Variants of a minibinder against an archaeal Mrr domain protein

The target is a restriction endonuclease type IV Mrr domain-containing protein from Archaea.

Target sequence: MSFVEKTLTDLAKHVFSEKYEFIKGPHKFKGNSGKSWTFDAIVKTKLNTFGLFIRDWKREISITQLRQLHKACIDTNIQGGIMVCNITTDFSREYSTQFGIQLLSRGHLISTLKRRQFQNDF

Starting binder sequence: SAAERAFRRWARGLAEEVERLYEAFRREARRLGADSSEIERDFRELMRRHRRIAENAPPTPGGAFSLELDADSMVDLVKYGFALLRQ

Modelled complex:
Amino acid sequence: MSFVEKTLTDLAKHVFSEKYEFIKGPHKFKGNSGKSWTFDAIVKTKLNTFGLFIRDWKREISITQLRQLHKACIDTNIQGGIMVCNITTDFSREYSTQFGIQLLSRGHLISTLKRRQFQNDF
Amino acid sequence: SAAERAFRRWARGLAEEVERLYEAFRREARRLGADSSEIERDFRELMRRHRRIAENAPPTPGGAFSLELDADSMVDLVKYGFALLRQ
């Protein structure tokens, strides 16, 4: 299976579906502020719900996008956020850690799936 | 606070569990005379990041999930290492 040709959404689905329920979006939630937020996917664990922003951009993920995800989770009472993108930096990883946001790059997703496939074949 | 201390203790325990799995891989690699340097380098980098997350993540469901996903990535790496040894 070639993972390089997959969309970020498909890669995320394969990564999270091993252990969790992955529900492809869009999912609209009205926040406590009255603002409407859209998650591109939802990951459900036994006890918690996590919202995904998926940004298939050629440039590195911006802090503004991470801030929006954080605000969306707070405003909608979603337990946490997962940002899926192509390119990360040390700065964006630092920000995400501070606010309990998981930041996953395309490279990370592909590496995870390739390693799982290899160990399953051998 | 007591809740934060419990969270940090849990986070350290998670890292220790992953490290024990990694050490089992290292013992097996040494026993087989296998070159494990790539896995060792990758694990060291991932564990350094993991411990930083464990120190800084908020004691919330989001923070806990972040640590669990990060630990899963390291377990995946170690399992991959074992699979290479069996090849």

All structures and effects described here are computed predictions, plausible but untested by experiment.

The first step, Leu77→Val in the binder's third helix, is expected to enhance affinity. Both side chains rest against target Arg115, so the smaller one suffices for that contact. Elsewhere, binder Arg49 gains a hydrogen bond to the backbone of target Leu103, while binder Arg52 loses its salt bridge to target Glu94. This exchange does not clearly explain the gain. The Val77 variant becomes the running best.

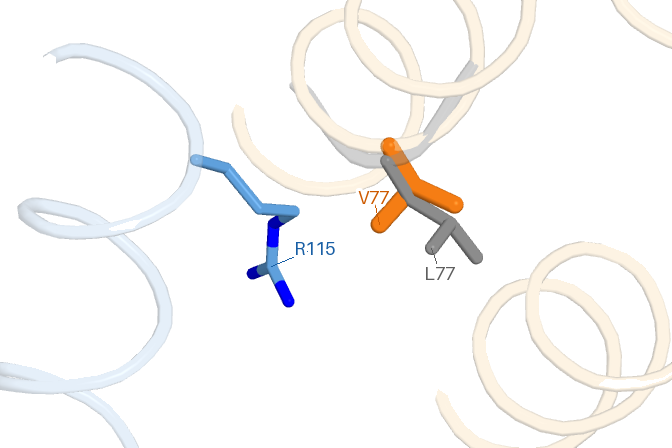
Leu77→Val beside target Arg115, with the old side chain in gray, the new one in orange and the target in blue. Only one of the repeated predictions is pictured each time, with dashes for its possible hydrogen bonds; some don't hold up in repeat predictions, and the text doesn't count them.

Next come Phe65→Arg and Leu69→Phe, and predicted affinity falls sharply. Binder Phe65 sits among target Phe16, Tyr20, Thr45, Phe50 and Ile82, whereas arginine only grazes Phe50 and Gln79. Binder Phe69 adds contacts with target Tyr20 and Leu104, but the pose shifts. Replacing an aromatic ring with a charge in a largely nonpolar pocket is the likely cost, although the mutations are not tested separately. Neither is kept.

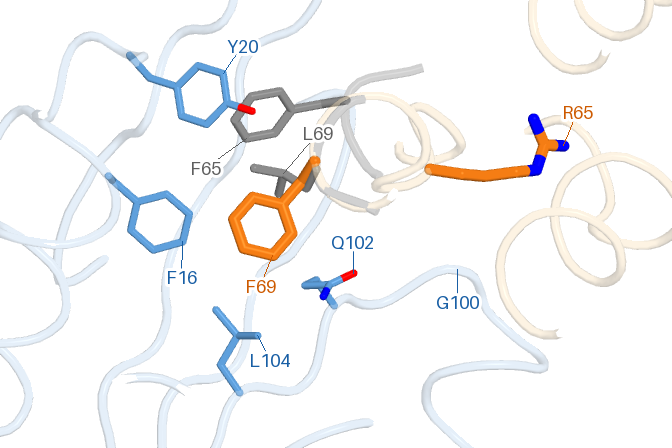
Phe65→Arg and Leu69→Phe near target Phe16, Tyr20, Gln102 and Leu104, with the old binder laid onto the new pose.

Asn56→Ser with Ala83→Val is predicted to weaken binding. Binder residue 56 only brushes target Thr97 and Gln98 in either form, and Val83 keeps alanine's contact with target Phe118 while reaching Phe122. These contacts offer no clear reason for the loss, and the running best stands.

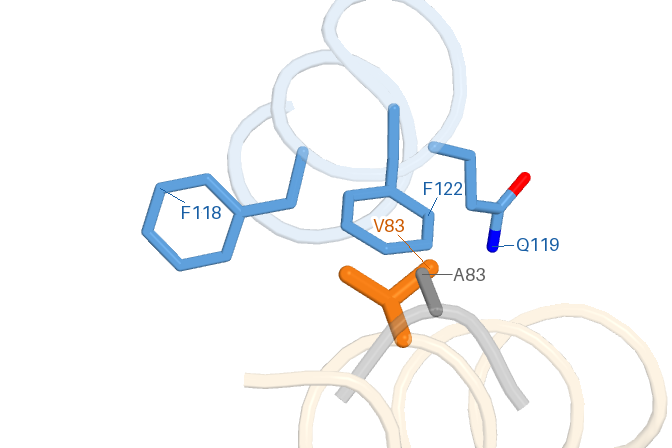
Ala83→Val with target Phe118, Gln119 and Phe122.

Pro58→Tyr, in the loop before the binder's third helix, is expected to reduce affinity greatly. Proline lies against target Phe99 and Gly100, while tyrosine finds no lasting partner. The compact proline ring probably both fits this surface and restrains the loop, and it is retained.

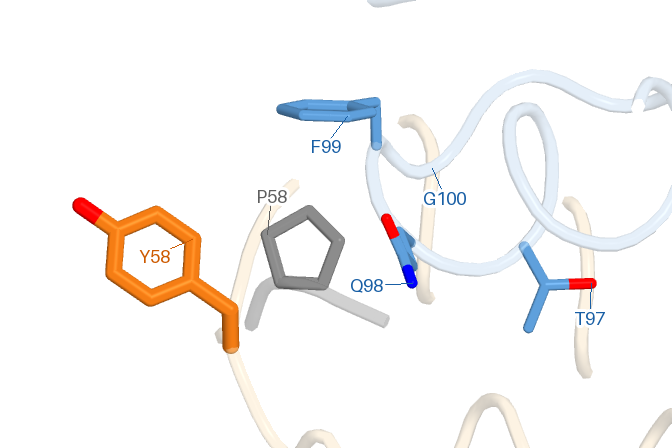
Pro58→Tyr with target Thr97, Gln98, Phe99 and Gly100.

With Arg49→Leu and Gly62→His, predicted affinity is far lower. In the running best, binder Arg49 bonds to the backbone of target Leu103, and binder Gly62 makes a backbone-to-backbone hydrogen bond with target Gln79. The variant cannot be placed reliably on the target and is dropped. Such a close backbone approach may leave no room for histidine, though the leucine could also contribute.

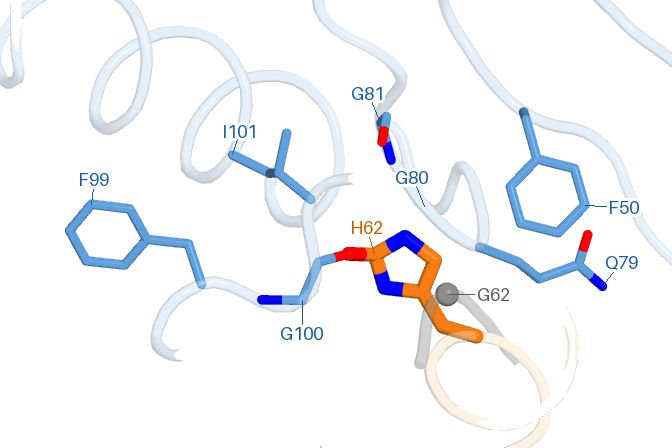
Gly62→His with target Phe50, Gln79, Gly80 and Gly100.

Ile53→Val together with Glu68→Val is predicted to strengthen binding. Binder Val53 touches target Thr97 as isoleucine does. Binder Glu68 has no steady partner, whereas Val68 lightly meets target Tyr20. Removing a charge beside the target's aromatic patch may help, but the credit cannot be divided. Both mutations join the running best, although binder Arg49 loses its bond to target Leu103.

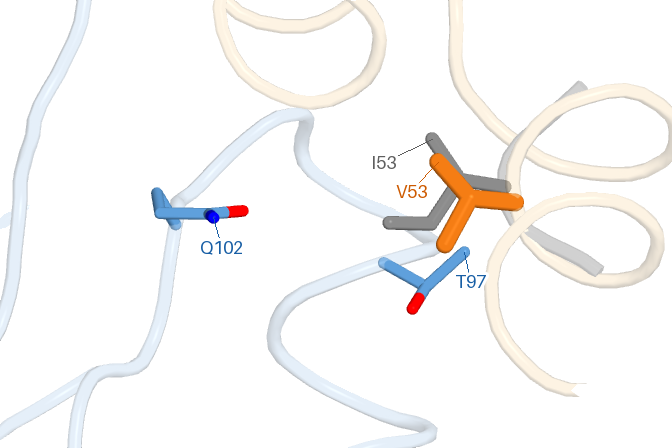
Ile53→Val with target Thr97 and Gln102.

The next step pairs Pro61→His with Val68→Ala, and predicted affinity falls steeply. Binder His61 keeps proline's contact with target Gln79 and adds a hydrogen bond to Asn48, but binder Ala68 no longer reaches target Tyr20. Binder Pro58 and Phe65 also lose touch with target Gly100 and Val43, respectively. The new bond seems a poor trade for this nonpolar fit, and the pair is discarded.

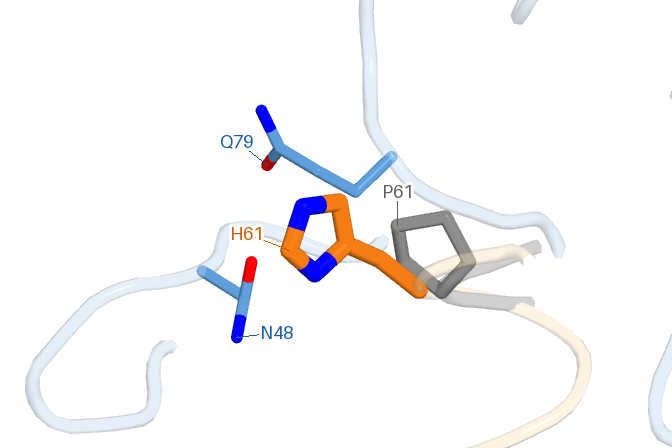
Pro61→His with target Asn48 and Gln79.

Arg52→His and Tyr80→Asn are expected to reduce affinity. Binder residue 52 trades a glancing contact with target Thr97 for a hydrogen bond to Glu94. Binder Asn80 stays against target Arg115 and Phe118 and bonds to Gln119, but its small amide probably covers them less well than an aromatic ring. The backbone bond from binder Gly62 to target Gln79 also disappears. The running best is unchanged.

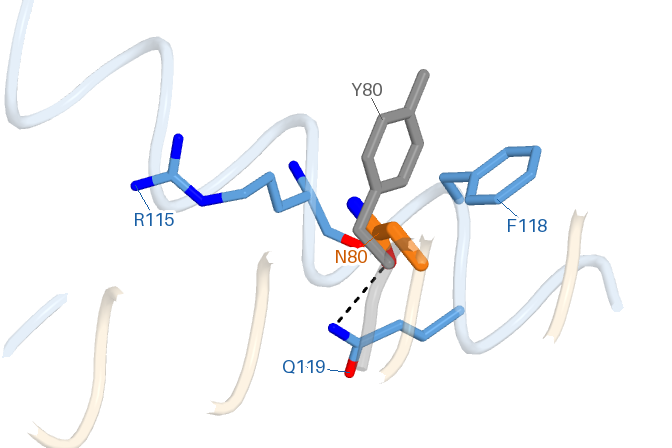
Tyr80→Asn with target Arg115, Phe118 and Gln119.

Arg49→His, in the binder's second helix, leaves predicted affinity about the same. The arginine has no steady partner at this stage, and histidine only skims target Thr97 and Gln102, so little appears to be at stake. Binder Arg52 regains its salt bridge to target Glu94 without evident benefit. This variant is not carried forward.

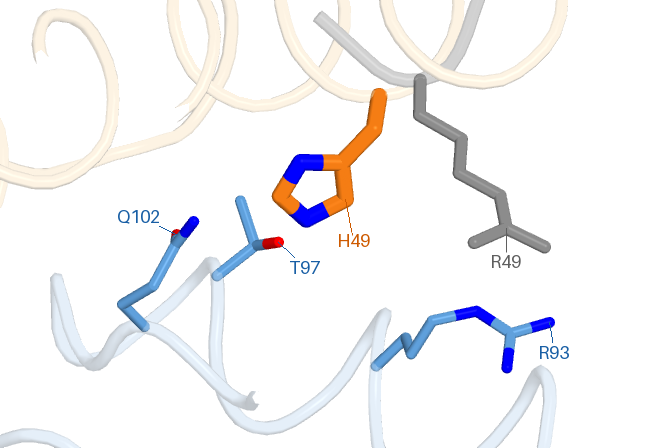
Arg49→His with target Arg93, Thr97 and Gln102.

When Trp10→Leu accompanies Arg49→His, predicted affinity rises. Binder His49 now settles against target Thr97, binder Pro61 reaches target Phe50, and binder Ser73 loses its hydrogen bond to target His108. Position 10, in the binder's first helix, makes no steady target contact in either form. Since His49 alone is neutral, Leu10 appears to make the difference, by itself or with the histidine, perhaps by adjusting how the binder's helices fit together. Both enter the running best.

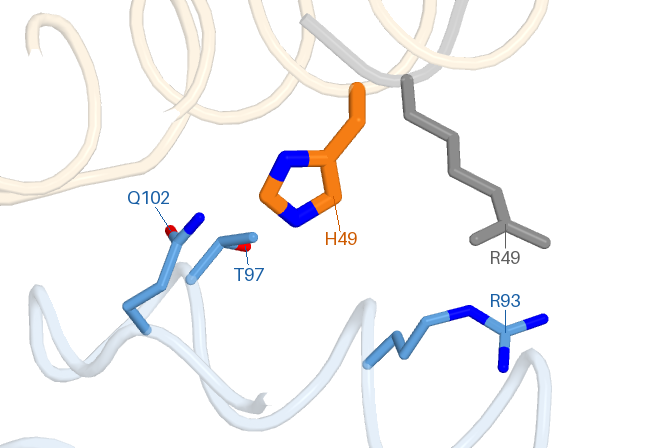
Arg49→His, made alongside Trp10→Leu, with target Arg93, Thr97 and Gln102.

Ala57→Gly with Pro61→Arg is predicted to weaken binding. Binder Arg61 hydrogen-bonds to target Asn48 but gives up proline's contact with Phe50, and binder Gly57 loses alanine's faint touch on target Gly100. Both mutations could loosen the backbone where the loop enters the third helix. Neither is adopted.

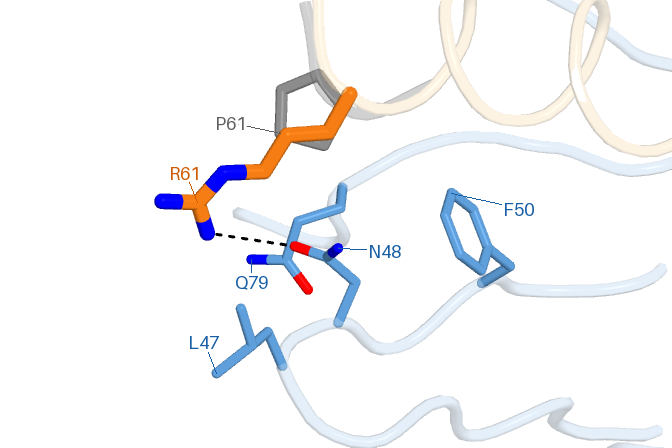
Pro61→Arg with target Leu47, Asn48, Phe50 and Gln79.

After His49→Asn and Leu69→Tyr, predicted affinity is essentially unchanged. Binder Leu69 touches target Phe16 and Gln102, whereas tyrosine spreads over Val15, Phe16, Leu104 and His108 and hydrogen-bonds to that histidine. Against this, binder residues 49 and 53 come away from target Thr97, and binder Gly62 loses its backbone bond. Gains and losses plausibly cancel, and the running best stays.

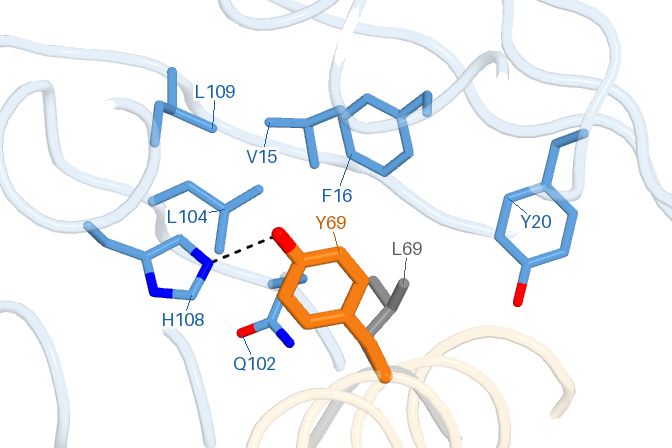
Leu69→Tyr with target Val15, Phe16, Gln102, Leu104 and His108.

Asp72→Arg and Asp76→Ser are expected to reduce affinity substantially. Binder Asp72 forms a salt bridge with target Lys19; arginine keeps the hydrogen bond to target Tyr20 but sets a positive charge beside that lysine. Binder Ser76 exchanges a salt bridge with target Arg116 for a hydrogen bond to Arg115. The pair probably matches this basic stretch of the target poorly and is set aside.

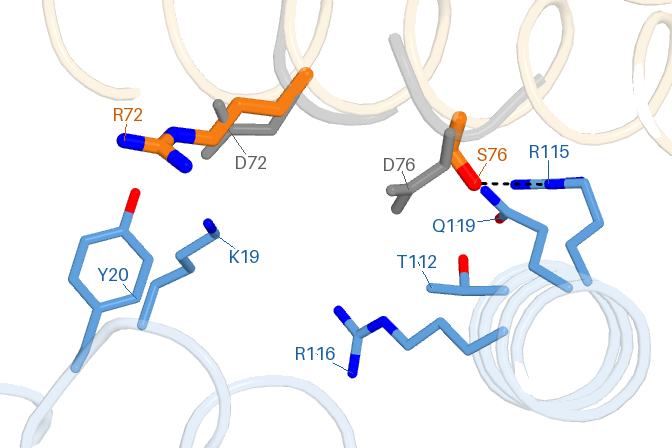
Asp72→Arg and Asp76→Ser with target Lys19, Tyr20, Arg115 and Arg116.

For Asp70→Phe with Val77→Ala, predicted affinity is much lower. In the running best, binder Asp70 hydrogen-bonds to target Gln102 and binder Val77 leans on target Arg115. The variant has no dependable bound arrangement, so its contacts are unknown. Losing the polar bond, adding a bulky ring or shrinking residue 77 could each be responsible, and neither mutation is kept.

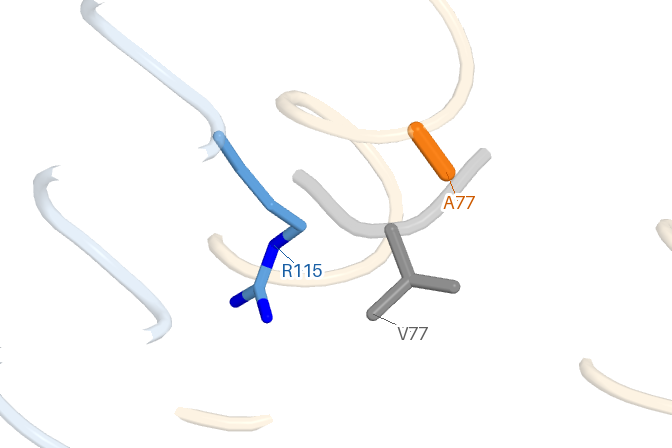
Val77→Ala with target Arg115.

Combining Pro58→Tyr with Leu69→Ile is predicted to weaken binding. This time binder Tyr58 lies against target Gln98 and Phe99 and hydrogen-bonds to Gln98, though proline's contact with Gly100 is absent. Binder Ile69 retains target Gln102 but loses Phe16. The tyrosine's new bonds may explain why the loss is milder than with Pro58→Tyr alone, but the surrounding sequence also differs. The running best holds.

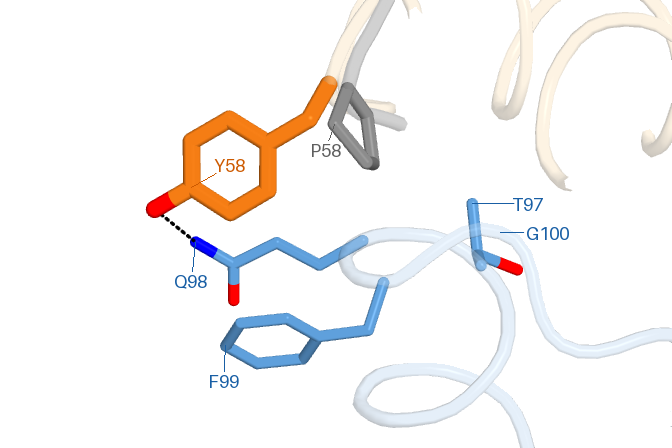
Pro58→Tyr, made alongside Leu69→Ile, with target Gln98, Phe99 and Gly100.

With Pro61→Thr and Leu69→Phe, predicted affinity falls. Binder Thr61 keeps proline's partners, and binder Phe69 extends to target Val15, Leu104 and His108. However, binder Phe65 slips from target Val43 and Thr45. The larger ring one helical turn away may displace it, or losing proline may alter the start of the helix. The pair is left behind.

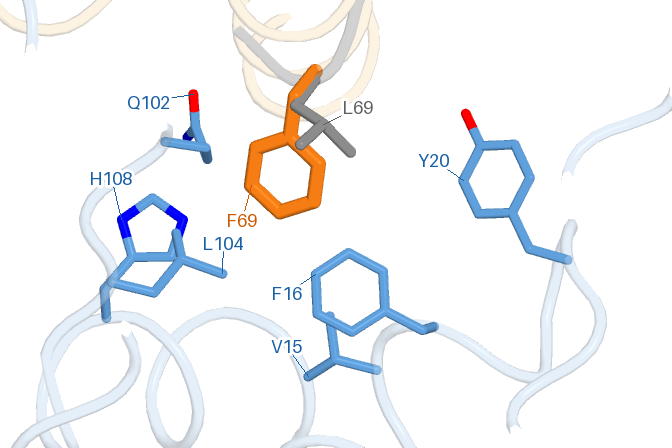
Leu69→Phe with target Val15, Phe16, Gln102, Leu104 and His108.

Asp76→Gly makes no appreciable difference to predicted affinity. The binder loses a salt bridge to target Arg116 but also sheds a negative charge close to target Glu18, and the backbone hydrogen bond with target Gln119 survives. The aspartate's attraction and repulsion may roughly balance. The running best keeps Asp76.

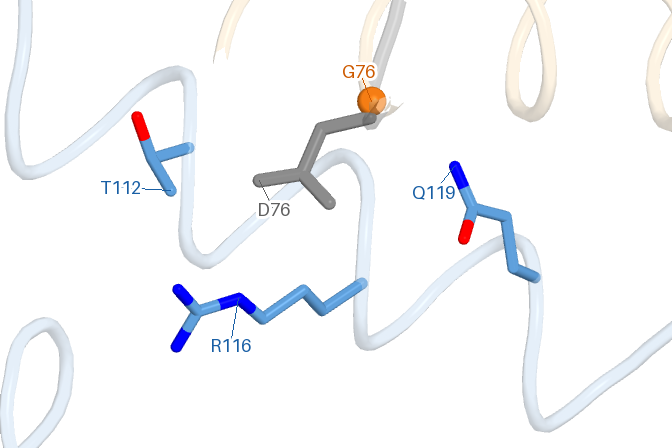
Asp76→Gly with target Thr112, Arg116 and Gln119.

Ala57→His with Gly62→Arg is predicted to weaken binding severely. Binder Ala57 only grazes target Thr97 and Gly100, while binder Gly62 bonds to the backbone of target Gln79. As with the earlier replacement of this glycine, no reliable complex emerges. That suggests a lack of room at position 62, although neither step changes it alone. The variant is dropped.

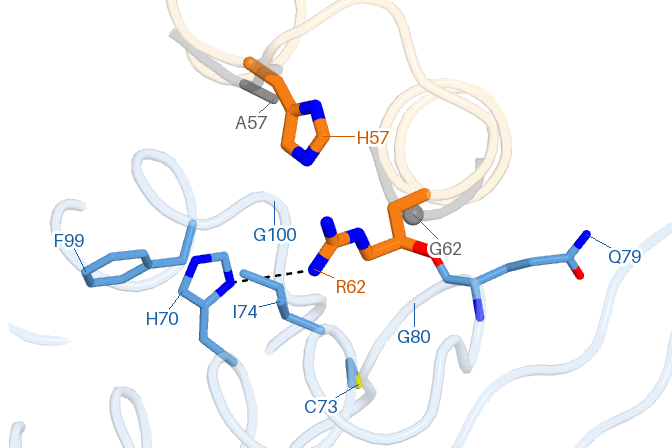
Ala57→His and Gly62→Arg with target Gln79, Gly80, Phe99 and Gly100.

His49→Arg and Asp76→Ser are expected to reduce affinity. Binder Arg49 leaves target Thr97 and only brushes His108, while binder Ser76 bonds to target Arg115 in place of the salt bridge with Arg116. Binder Asp42 loses its salt bridge to target Arg115, and binder Asp70 its bond to target Gln102. Single changes at positions 49 and 76 are neutral in earlier steps, so several small losses may be adding up here. Neither mutation is retained.

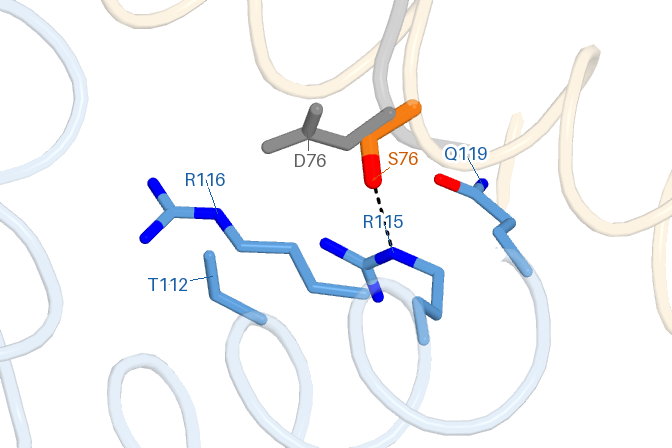
Asp76→Ser with target Thr112, Arg115, Arg116 and Gln119.

The best design overall carries Trp10→Leu, Arg49→His, Ile53→Val, Glu68→Val and Leu77→Val, and its predicted affinity is far higher than that of the starting binder.

Final binder sequence: SAAERAFRRLARGLAEEVERLYEAFRREARRLGADSSEIERDFRELMRHHRRVAENAPPTPGGAFSLVLDADSMVDVVKYGFALLRQ

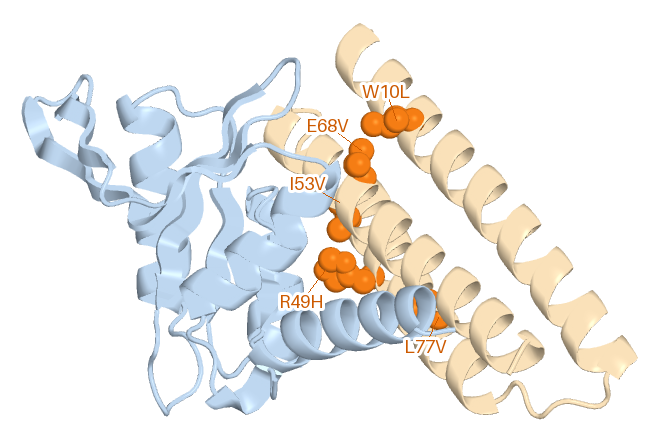
The whole final complex, with the target in pale blue, the binder in pale orange and the side chains that differ from the start as orange spheres.

Against this target, the predictions favor an interface carried by the binder's third helix and the loop before it. Binder Phe65 supplies an aromatic ring for the pocket around target Phe16, Tyr20, Phe50 and Ile82, with leucine beside it at position 69, where tyrosine is tolerated in one pairing. Prolines at binder positions 58 and 61 and glycine at 62 suit the close approach to target Gln79, Phe99 and Gly100. Farther along, the favored binder has Asp70 bonding to target Gln102, an acid at 72 facing target Lys19, and an aromatic ring at 80 against target Arg115 and Phe118. The charge at binder position 76 appears less important.

Around this core, the predictions favor valine at binder position 77, valines at 53 and 68 taken together, and Leu10 in company with His49. They disfavor variants that put a charge in the aromatic pocket, a positive residue beside target Lys19 or a bulky side chain at binder position 62, and those that replace either interface proline, even when the replacement offers a new hydrogen bond.